# A nanobody against a carboxypeptidase regulatory-like domain

The target is a carboxypeptidase regulatory-like domain-containing protein from Eubacteriales.

Target sequence: MAYAVIKGLVRDTSRAPVREAVVILERLVPVYNEDLQEEDFSGVYLGHTLTNRYGEFCFPVSDRTSTYRIKVFDNGHGEGRLQ

Starting nanobody, numbered sequentially: QVQLQESGGGLVAAGGSLRLSCAASGNNFEDYAMGWYRQAPGKERELVASIVVLGIAKYADSVKGRFTISRDNAKNTVYLAMASLKPEDTAVYYCAARRASWAIGGEVPIDGYDYWGQGTQVTVSS

Co-folded model of the target and the binder:
């Protein structure tokens, strides 16, 4: 059984790490848009995690032939102050 | 882009309850982190609670155990249920939205703009 790892780092516009951001992993599957006669993609939810205090996240994946996408939500908006 | 409209504010006695609503217009509501912020007179605006499409929520320490954020993605609406209200909760409450960022891995910059409602006044009398 072989695994690959999707990992990364979430930073805000000031390049500070974004803690406890919600990171969603999706598998992209091709779909055809008959109205526009072009290929498009749909995201299939696979799982989520939270970034650590350094803004880091990691997903082990077993299907290395698929295409993946990361969707990230900043669920804390800078720890209680607006920018 | 999204437009936000709050409702449900008002005057309430200490210890009472209110439920705020925020209706969002626009497409792809599920792609937004939704939040409630408040600003009391003479103070800076602060996060009260936020929630994402999966229902994962975050709360300010000052409201934990008393406030509950929830969202109804079918109705494009986010709610703030407020219980055990205190005079210190008096503020204008704002609904806010921030669009998710997308990446295929590596460094992910959060570069979305916040969208804001007009605000709704909550006044808690002692």
């Amino acid at each position: 059984m072989a695994y690959a790892v999707i990992k990364g780092l979430v930073r805000d516009t000031s390049r500070a790490p974004v803690r406890e951001a919600v990171v969603i992993l999706e598998r992209l599957v091709p779909v055809y848009n008959e109205d526009l006669q072009e290929e498009d993609f749909s995201g299939v939810y696979l799982g989520h995690t939270l970034t650590n205090r350094y803004g880091e996240f990691c997903f082990p994946v077993s299907d290395r032939t698929s295409t993946y996408r990361i969707k990230v939500f900043d669920n804390g908006h800078g720890e209680g102050r607006l920018q | 882009q999204v437009q936000l409209q709050e409702s449900g504010g008002g005057l309430v006695a200490a210890g009472g309850s209110l439920r705020l609503s925020c209706a969002a217009s626009g497409n792809n509501f599920e792609d937004y982190a939704m939040g409630w912020y408040r600003q009391a007179p003479g103070k800076e605006r602060e996060l009260v609670a936020s929630i994402v499409v999966l229902g994962i929520a975050k709360y300010a320490d000052s409201v934990k155990g008393r406030f509950t954020i929830s969202r109804d993605n079918a109705k494009n609406t986010v709610y703030l249920a407020m219980a055990s209200l205190k005079p210190e909760d008096t503020a204008v409450y704002y609904c806010a939205a921030r669009r998710a960022s997308w990446a295929i891995g590596g460094e992910v910059p959060i570069d979305g703009y916040d969208y804001w409602g007009q605000g709704t006044q909550v006044t808690v009398s002692s």

Every structure and outcome here is predicted by a model, and no binding has been measured.

## CDR2 and CDR3 along the target's strands

The first mutant, L54S, K58S, G105L and V108M, is expected to reduce affinity sharply. The model cannot place it reliably, so only the old contacts can guide us. Serines give up binder L54's packing against target I24, Y45 and H48, and binder K58's salt bridge to target E20. Methionine may crowd target V10, F57 and V72, where binder V108 sits.

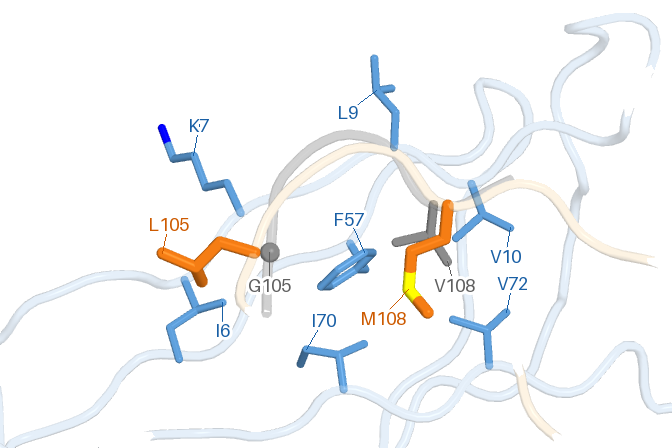
V108M and G105L near target V10, F57 and I70, with old side chains gray, new ones orange and the target blue. Only one of the repeated predictions is pictured each time, with dashes for its possible hydrogen bonds; the text goes by what most predictions agree on, which may be fewer bonds.

V53I, I56L, G106A and D114S together are expected to hurt. Binder I53 still meets target F73, but binder L56 loses target H48 while keeping V22. Binder A106 keeps its backbone hydrogen bond to target L9 and drops the one to K7. Any of these may matter.

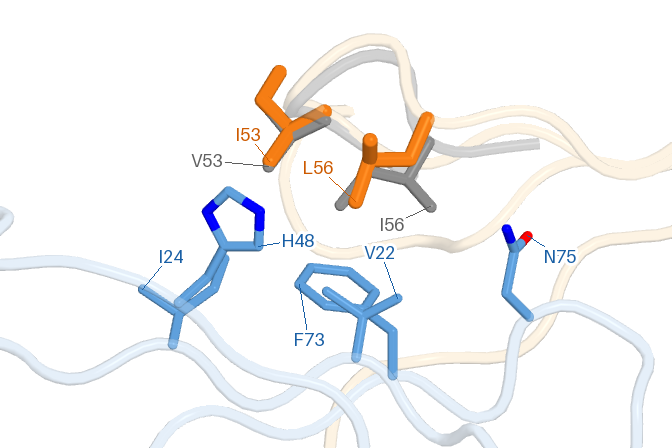
I56L and V53I with target V22, H48 and F73.

With V52L, A100M and W102F, the nanobody is far less likely to bind, by the model, and its placement is uncertain. Binder V52 originally nestles among target V22, F73 and N75, where leucine may fit poorly. The other substitutions reshape the side chains lying on target R69, K71 and F73.

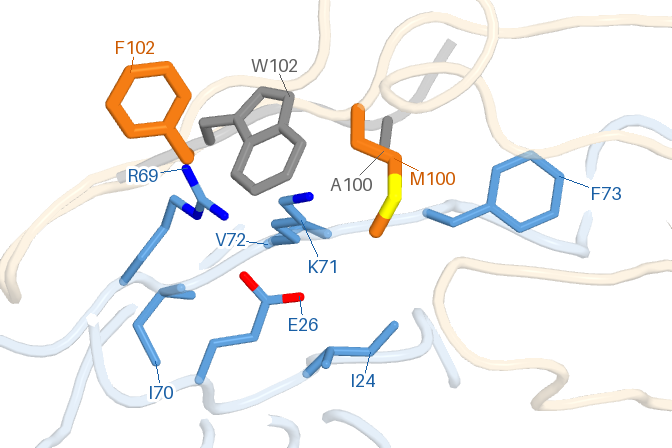
W102F and A100M with target R69, K71 and F73.

The pair V53L and G106N is predicted to be deleterious. Binder L53 no longer holds steadily against target F73, perhaps because leucine branches farther from the backbone than valine or isoleucine. Binder N106, like alanine, bonds to target L9 but not K7.

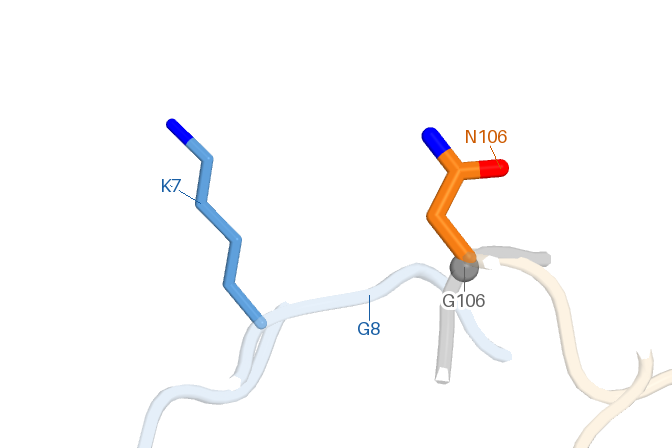
G106N beside target K7 and G8.

Combining D31E, I51T, L54S and A103V is expected to give a much weaker binder, with no dependable pose. Again serine replaces a leucine that covers a largely nonpolar patch. Valine also adds bulk where binder A103 hydrogen-bonds to the backbone of target I70.

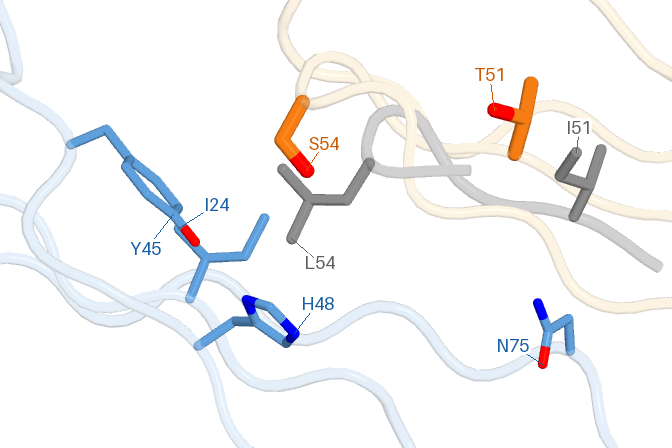
L54S and I51T with target I24, Y45, H48 and N75.

A100M, S101H, W102Y and P109I are expected to enhance affinity, and this mutant becomes the running best. Binder M100 and Y102 keep the packing on target R69, K71 and F73, and binder H101 keeps the backbone bond to target V72. Where proline only grazes target R11, binder I109 packs against R11 and T13, a plausible source of the gain. Binder A103 also gains packing on target I70, while binder D31's salt bridge to target K71 and G106's bond to target K7 disappear. So A100M can be accommodated, and neither lost contact looks essential.

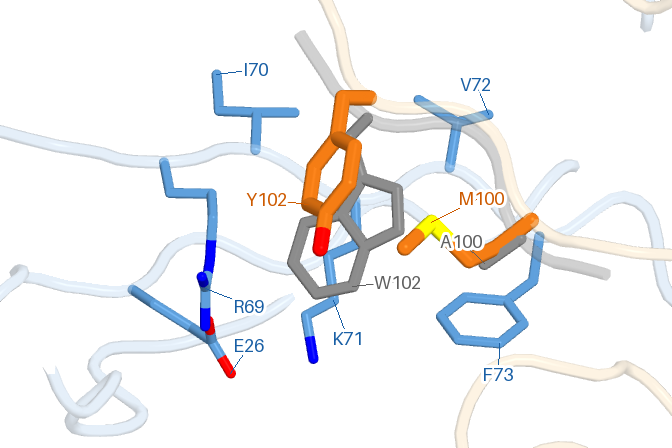
W102Y and A100M with target R69, K71 and F73.

## Around target F73, D74 and V10

On this new background, A33K, V52N, V53W and D114W are expected to hurt badly. No reliable complex emerges. Lysine puts a long, charged chain where binder A33 meets target N75, asparagine makes the contact with target V22 and F73 polar, and tryptophan may crowd F73.

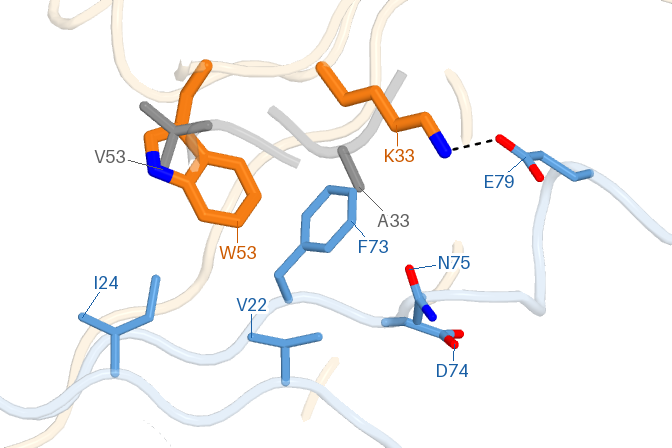
A33K and V53W with target V22, F73 and N75.

A steep fall in affinity is expected from R98Q, G106H and I110H, which leave the pose unresolved. Glutamine cannot reproduce binder R98's salt bridge to target D74. Histidine puts a polar ring where binder I110 packs on target V10 and V18, probably a poor match.

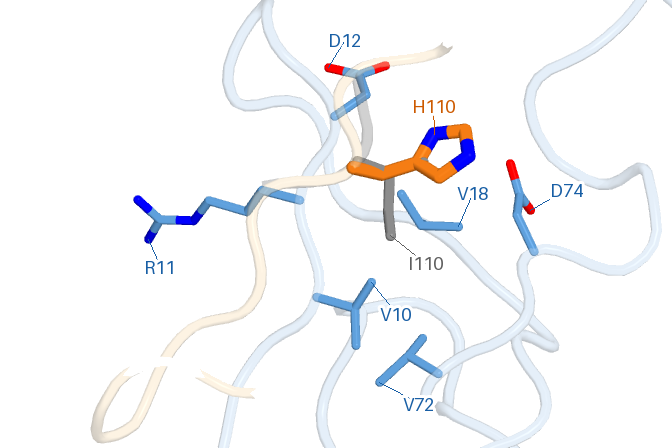
I110H among target V10, V18, V72 and D74.

The mutant with A33M, V52K and R98I is predicted to be strongly deleterious, and the model cannot settle on a complex. Beyond losing the salt bridge to target D74, it enlarges binder A33 and brings a charge to the nonpolar contact with target V22 and F73.

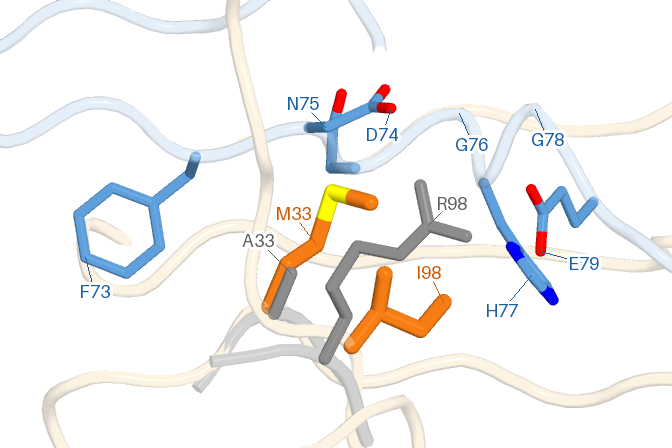
R98I and A33M laid onto the earlier design's pose, near target F73, D74 and N75.

L54F, A103I, E107F and I110V make binding much less likely, by the model, with no trustworthy placement. Phenylalanine removes binder E107's salt bridge to target R11. The other substitutions stay hydrophobic but change size against target I24, I70 and V10, so shape may matter as well.

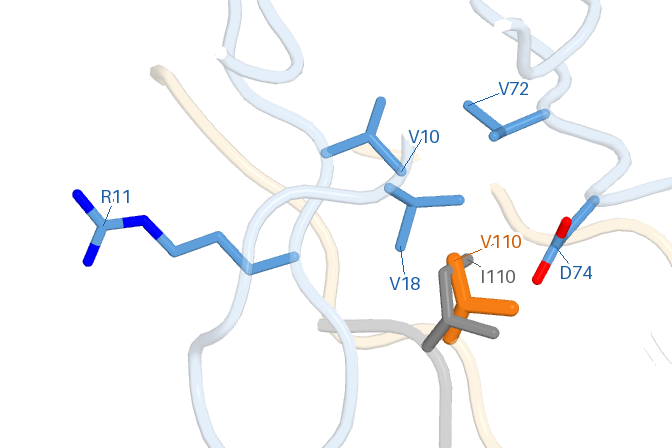
I110V with target V10, V18 and V72.

I110L with D114Y is expected to make a stronger binder, and both carry forward. Binder L110 keeps isoleucine's packing on target V10 and V18 and its backbone bond to target R11, while also reaching V72 and D74. Leucine seems to fill this pocket better. Binder Y114 brushes target D74, R81 and Q83, where aspartate has no lasting contact, so it may share the credit. Binder G106 regains its bond to target K7.

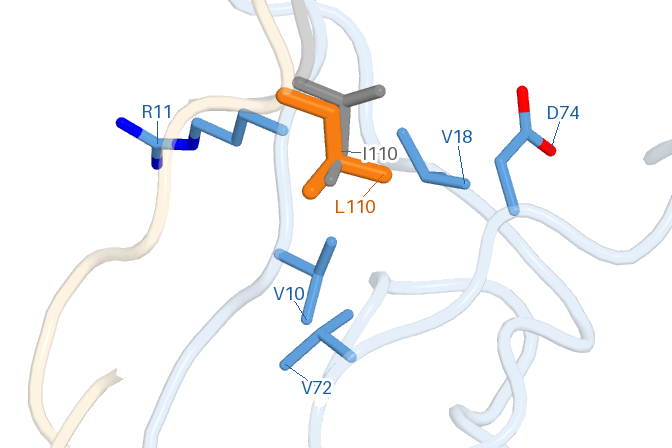
I110L with target V10, V18, V72 and D74.

## CDR3 at the target's strand edges

Next, D31W and G106R are expected to reduce affinity. Binder W31 only grazes target F73, just as aspartate does. Binder R106 loses the backbone bond to target K7 and adds no packing, and its positive charge may be unwelcome beside that lysine.

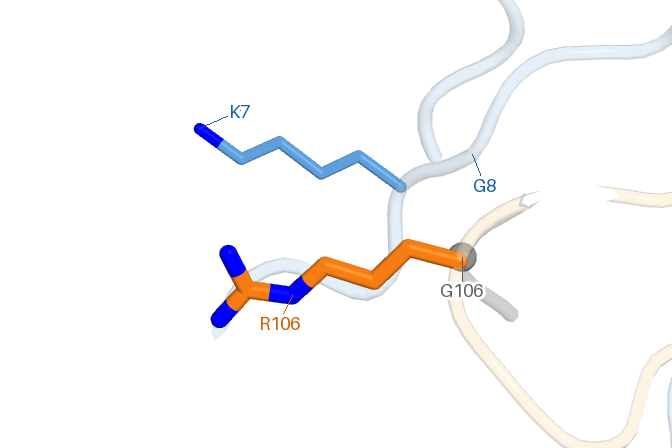
G106R beside target K7 and G8.

R98Y, I104R, G106Y and I109A are predicted to be roughly neutral, so the running best stands. Binder Y98 trades the salt bridge for packing on target D74, binder A109 loses target T13, and binder R104 finds no steady partner. Binder Y106 also loses the bond to target K7, but packs along K7, G8 and L9. That added surface may offset the losses.

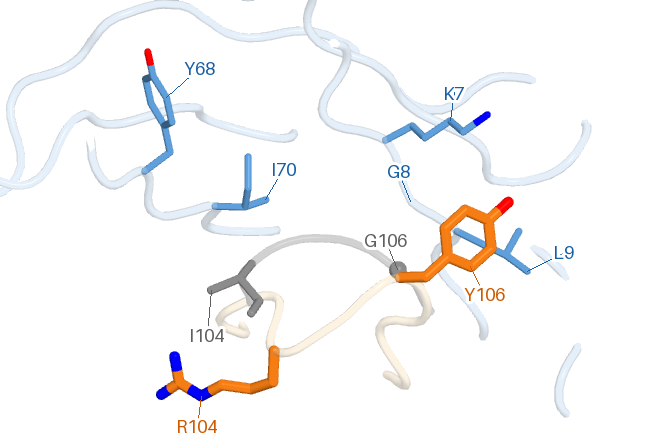
G106Y and I104R with target K7, G8, L9 and I70.

Just two substitutions, V52S and A103I, are expected to give a far weaker binder, without a credible pose. Serine offers little to target V22 and F73, and isoleucine may obstruct the backbone pairing with target I70. Both positions recur in mutants with large predicted losses, but neither is changed alone.

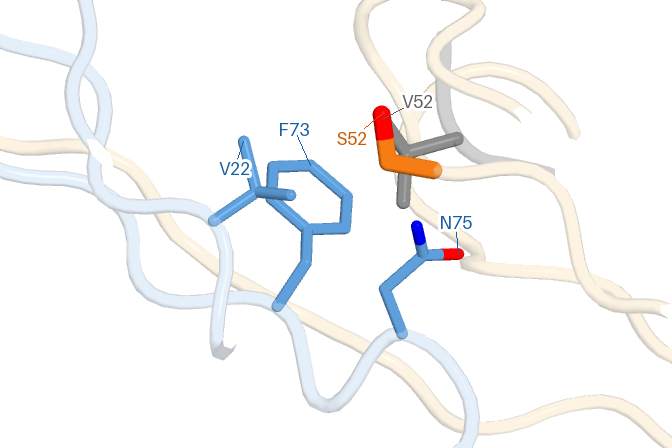
V52S laid onto the earlier design's pose, with target V22, F73 and N75.

Y102F, G105A, V108P and Y113H are expected to cut affinity severely, and the model finds no convincing arrangement. Proline is a natural suspect: binder V108 hydrogen-bonds through its backbone to target L9 and R11, and proline has no amide hydrogen to donate. Phenylalanine also removes a hydroxyl from the ring lying on target R69 and K71.

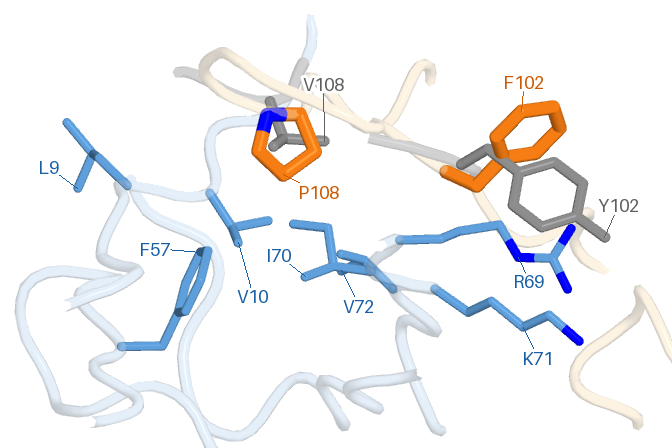
V108P and Y102F with target L9, V10, R69 and K71.

Y32S, G105L, G106A and L110F together are predicted to be highly deleterious, again with an uncertain pose. Phenylalanine may overfill the pocket lined by target V10, V18 and V72. Binder G105 lies close to target K7, F57 and I70, perhaps with no room for a side chain.

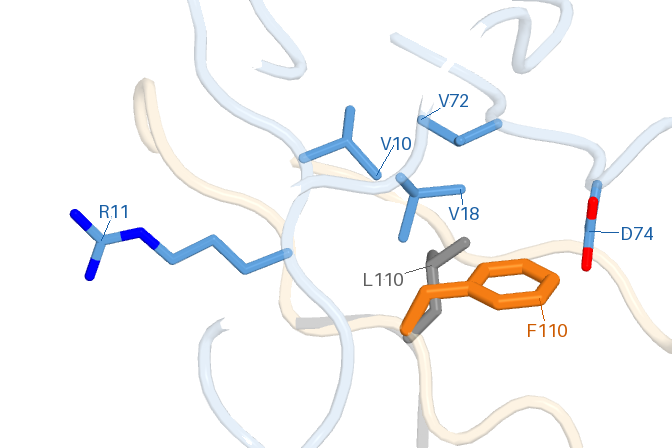
L110F among target V10, V18, V72 and D74.

A57T, V108A and D111S are expected to help, and all are kept. Binder A108 preserves the backbone bonds to target L9 and R11 and packs on V72 as well as V10, perhaps because a smaller side chain lets the strands sit closer. Binder T57 has no steady contact, and S111, like aspartate, just brushes target T13. Binder Y94 gains packing on target L82, while the bond to K7 goes again. The contacts don't reveal which substitution matters most.

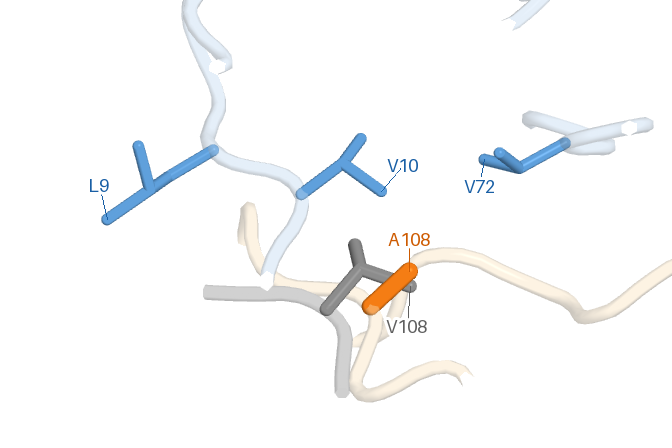
V108A with target L9, V10 and V72.

## The whole interface

That last mutant is the best overall, confidently modelled and expected to be a much stronger binder than the starting nanobody. It carries A57T, A100M, S101H, W102Y, V108A, P109I, I110L, D111S and D114Y.

Final sequence: QVQLQESGGGLVAAGGSLRLSCAASGNNFEDYAMGWYRQAPGKERELVASIVVLGITKYADSVKGRFTISRDNAKNTVYLAMASLKPEDTAVYYCAARRMHYAIGGEAILSGYYYWGQGTQVTVSS

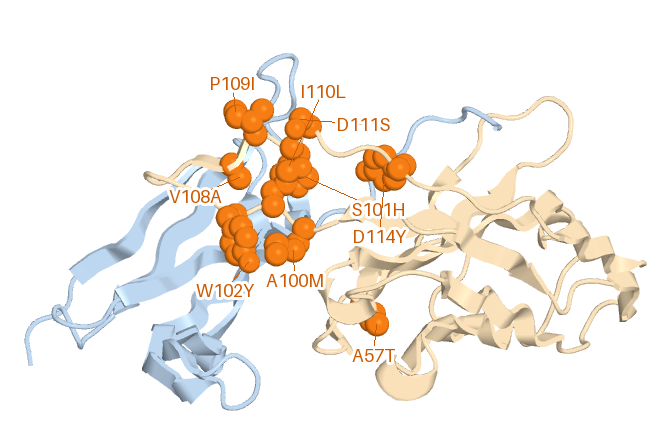
The final complex, with the target pale blue, the binder pale orange and side chains that differ from the start as orange spheres.

So what does this target want? The predictions favor a CDR3 that pairs with its backbone on two sides: binder 101 and 103 with target V72 and I70, and binder 106, 108 and 110 with target L9 and R11. Around these bonds they favor small residues at binder 103, 105 and 108, leucine at 110, and isoleucine at 109 against target T13. Binder M100 and Y102 cover target R69, K71 and F73.

In CDR2, they favor keeping the aliphatic V52, L54 and I56 over target V22, I24, Y45, H48 and F73. The target's loop from D74 to G78 suits tyrosines that both pack and hydrogen-bond, as binder Y37 and Y114 do in the final model. Binder R98 pairs with target D74, though that salt bridge may be replaceable.

The predictions argue against proline at binder 108, rings at 110, extra bulk at 33, 103 or 105, and polar residues at 52 or 54. Since every mutant combines substitutions, each of these preferences remains an inference.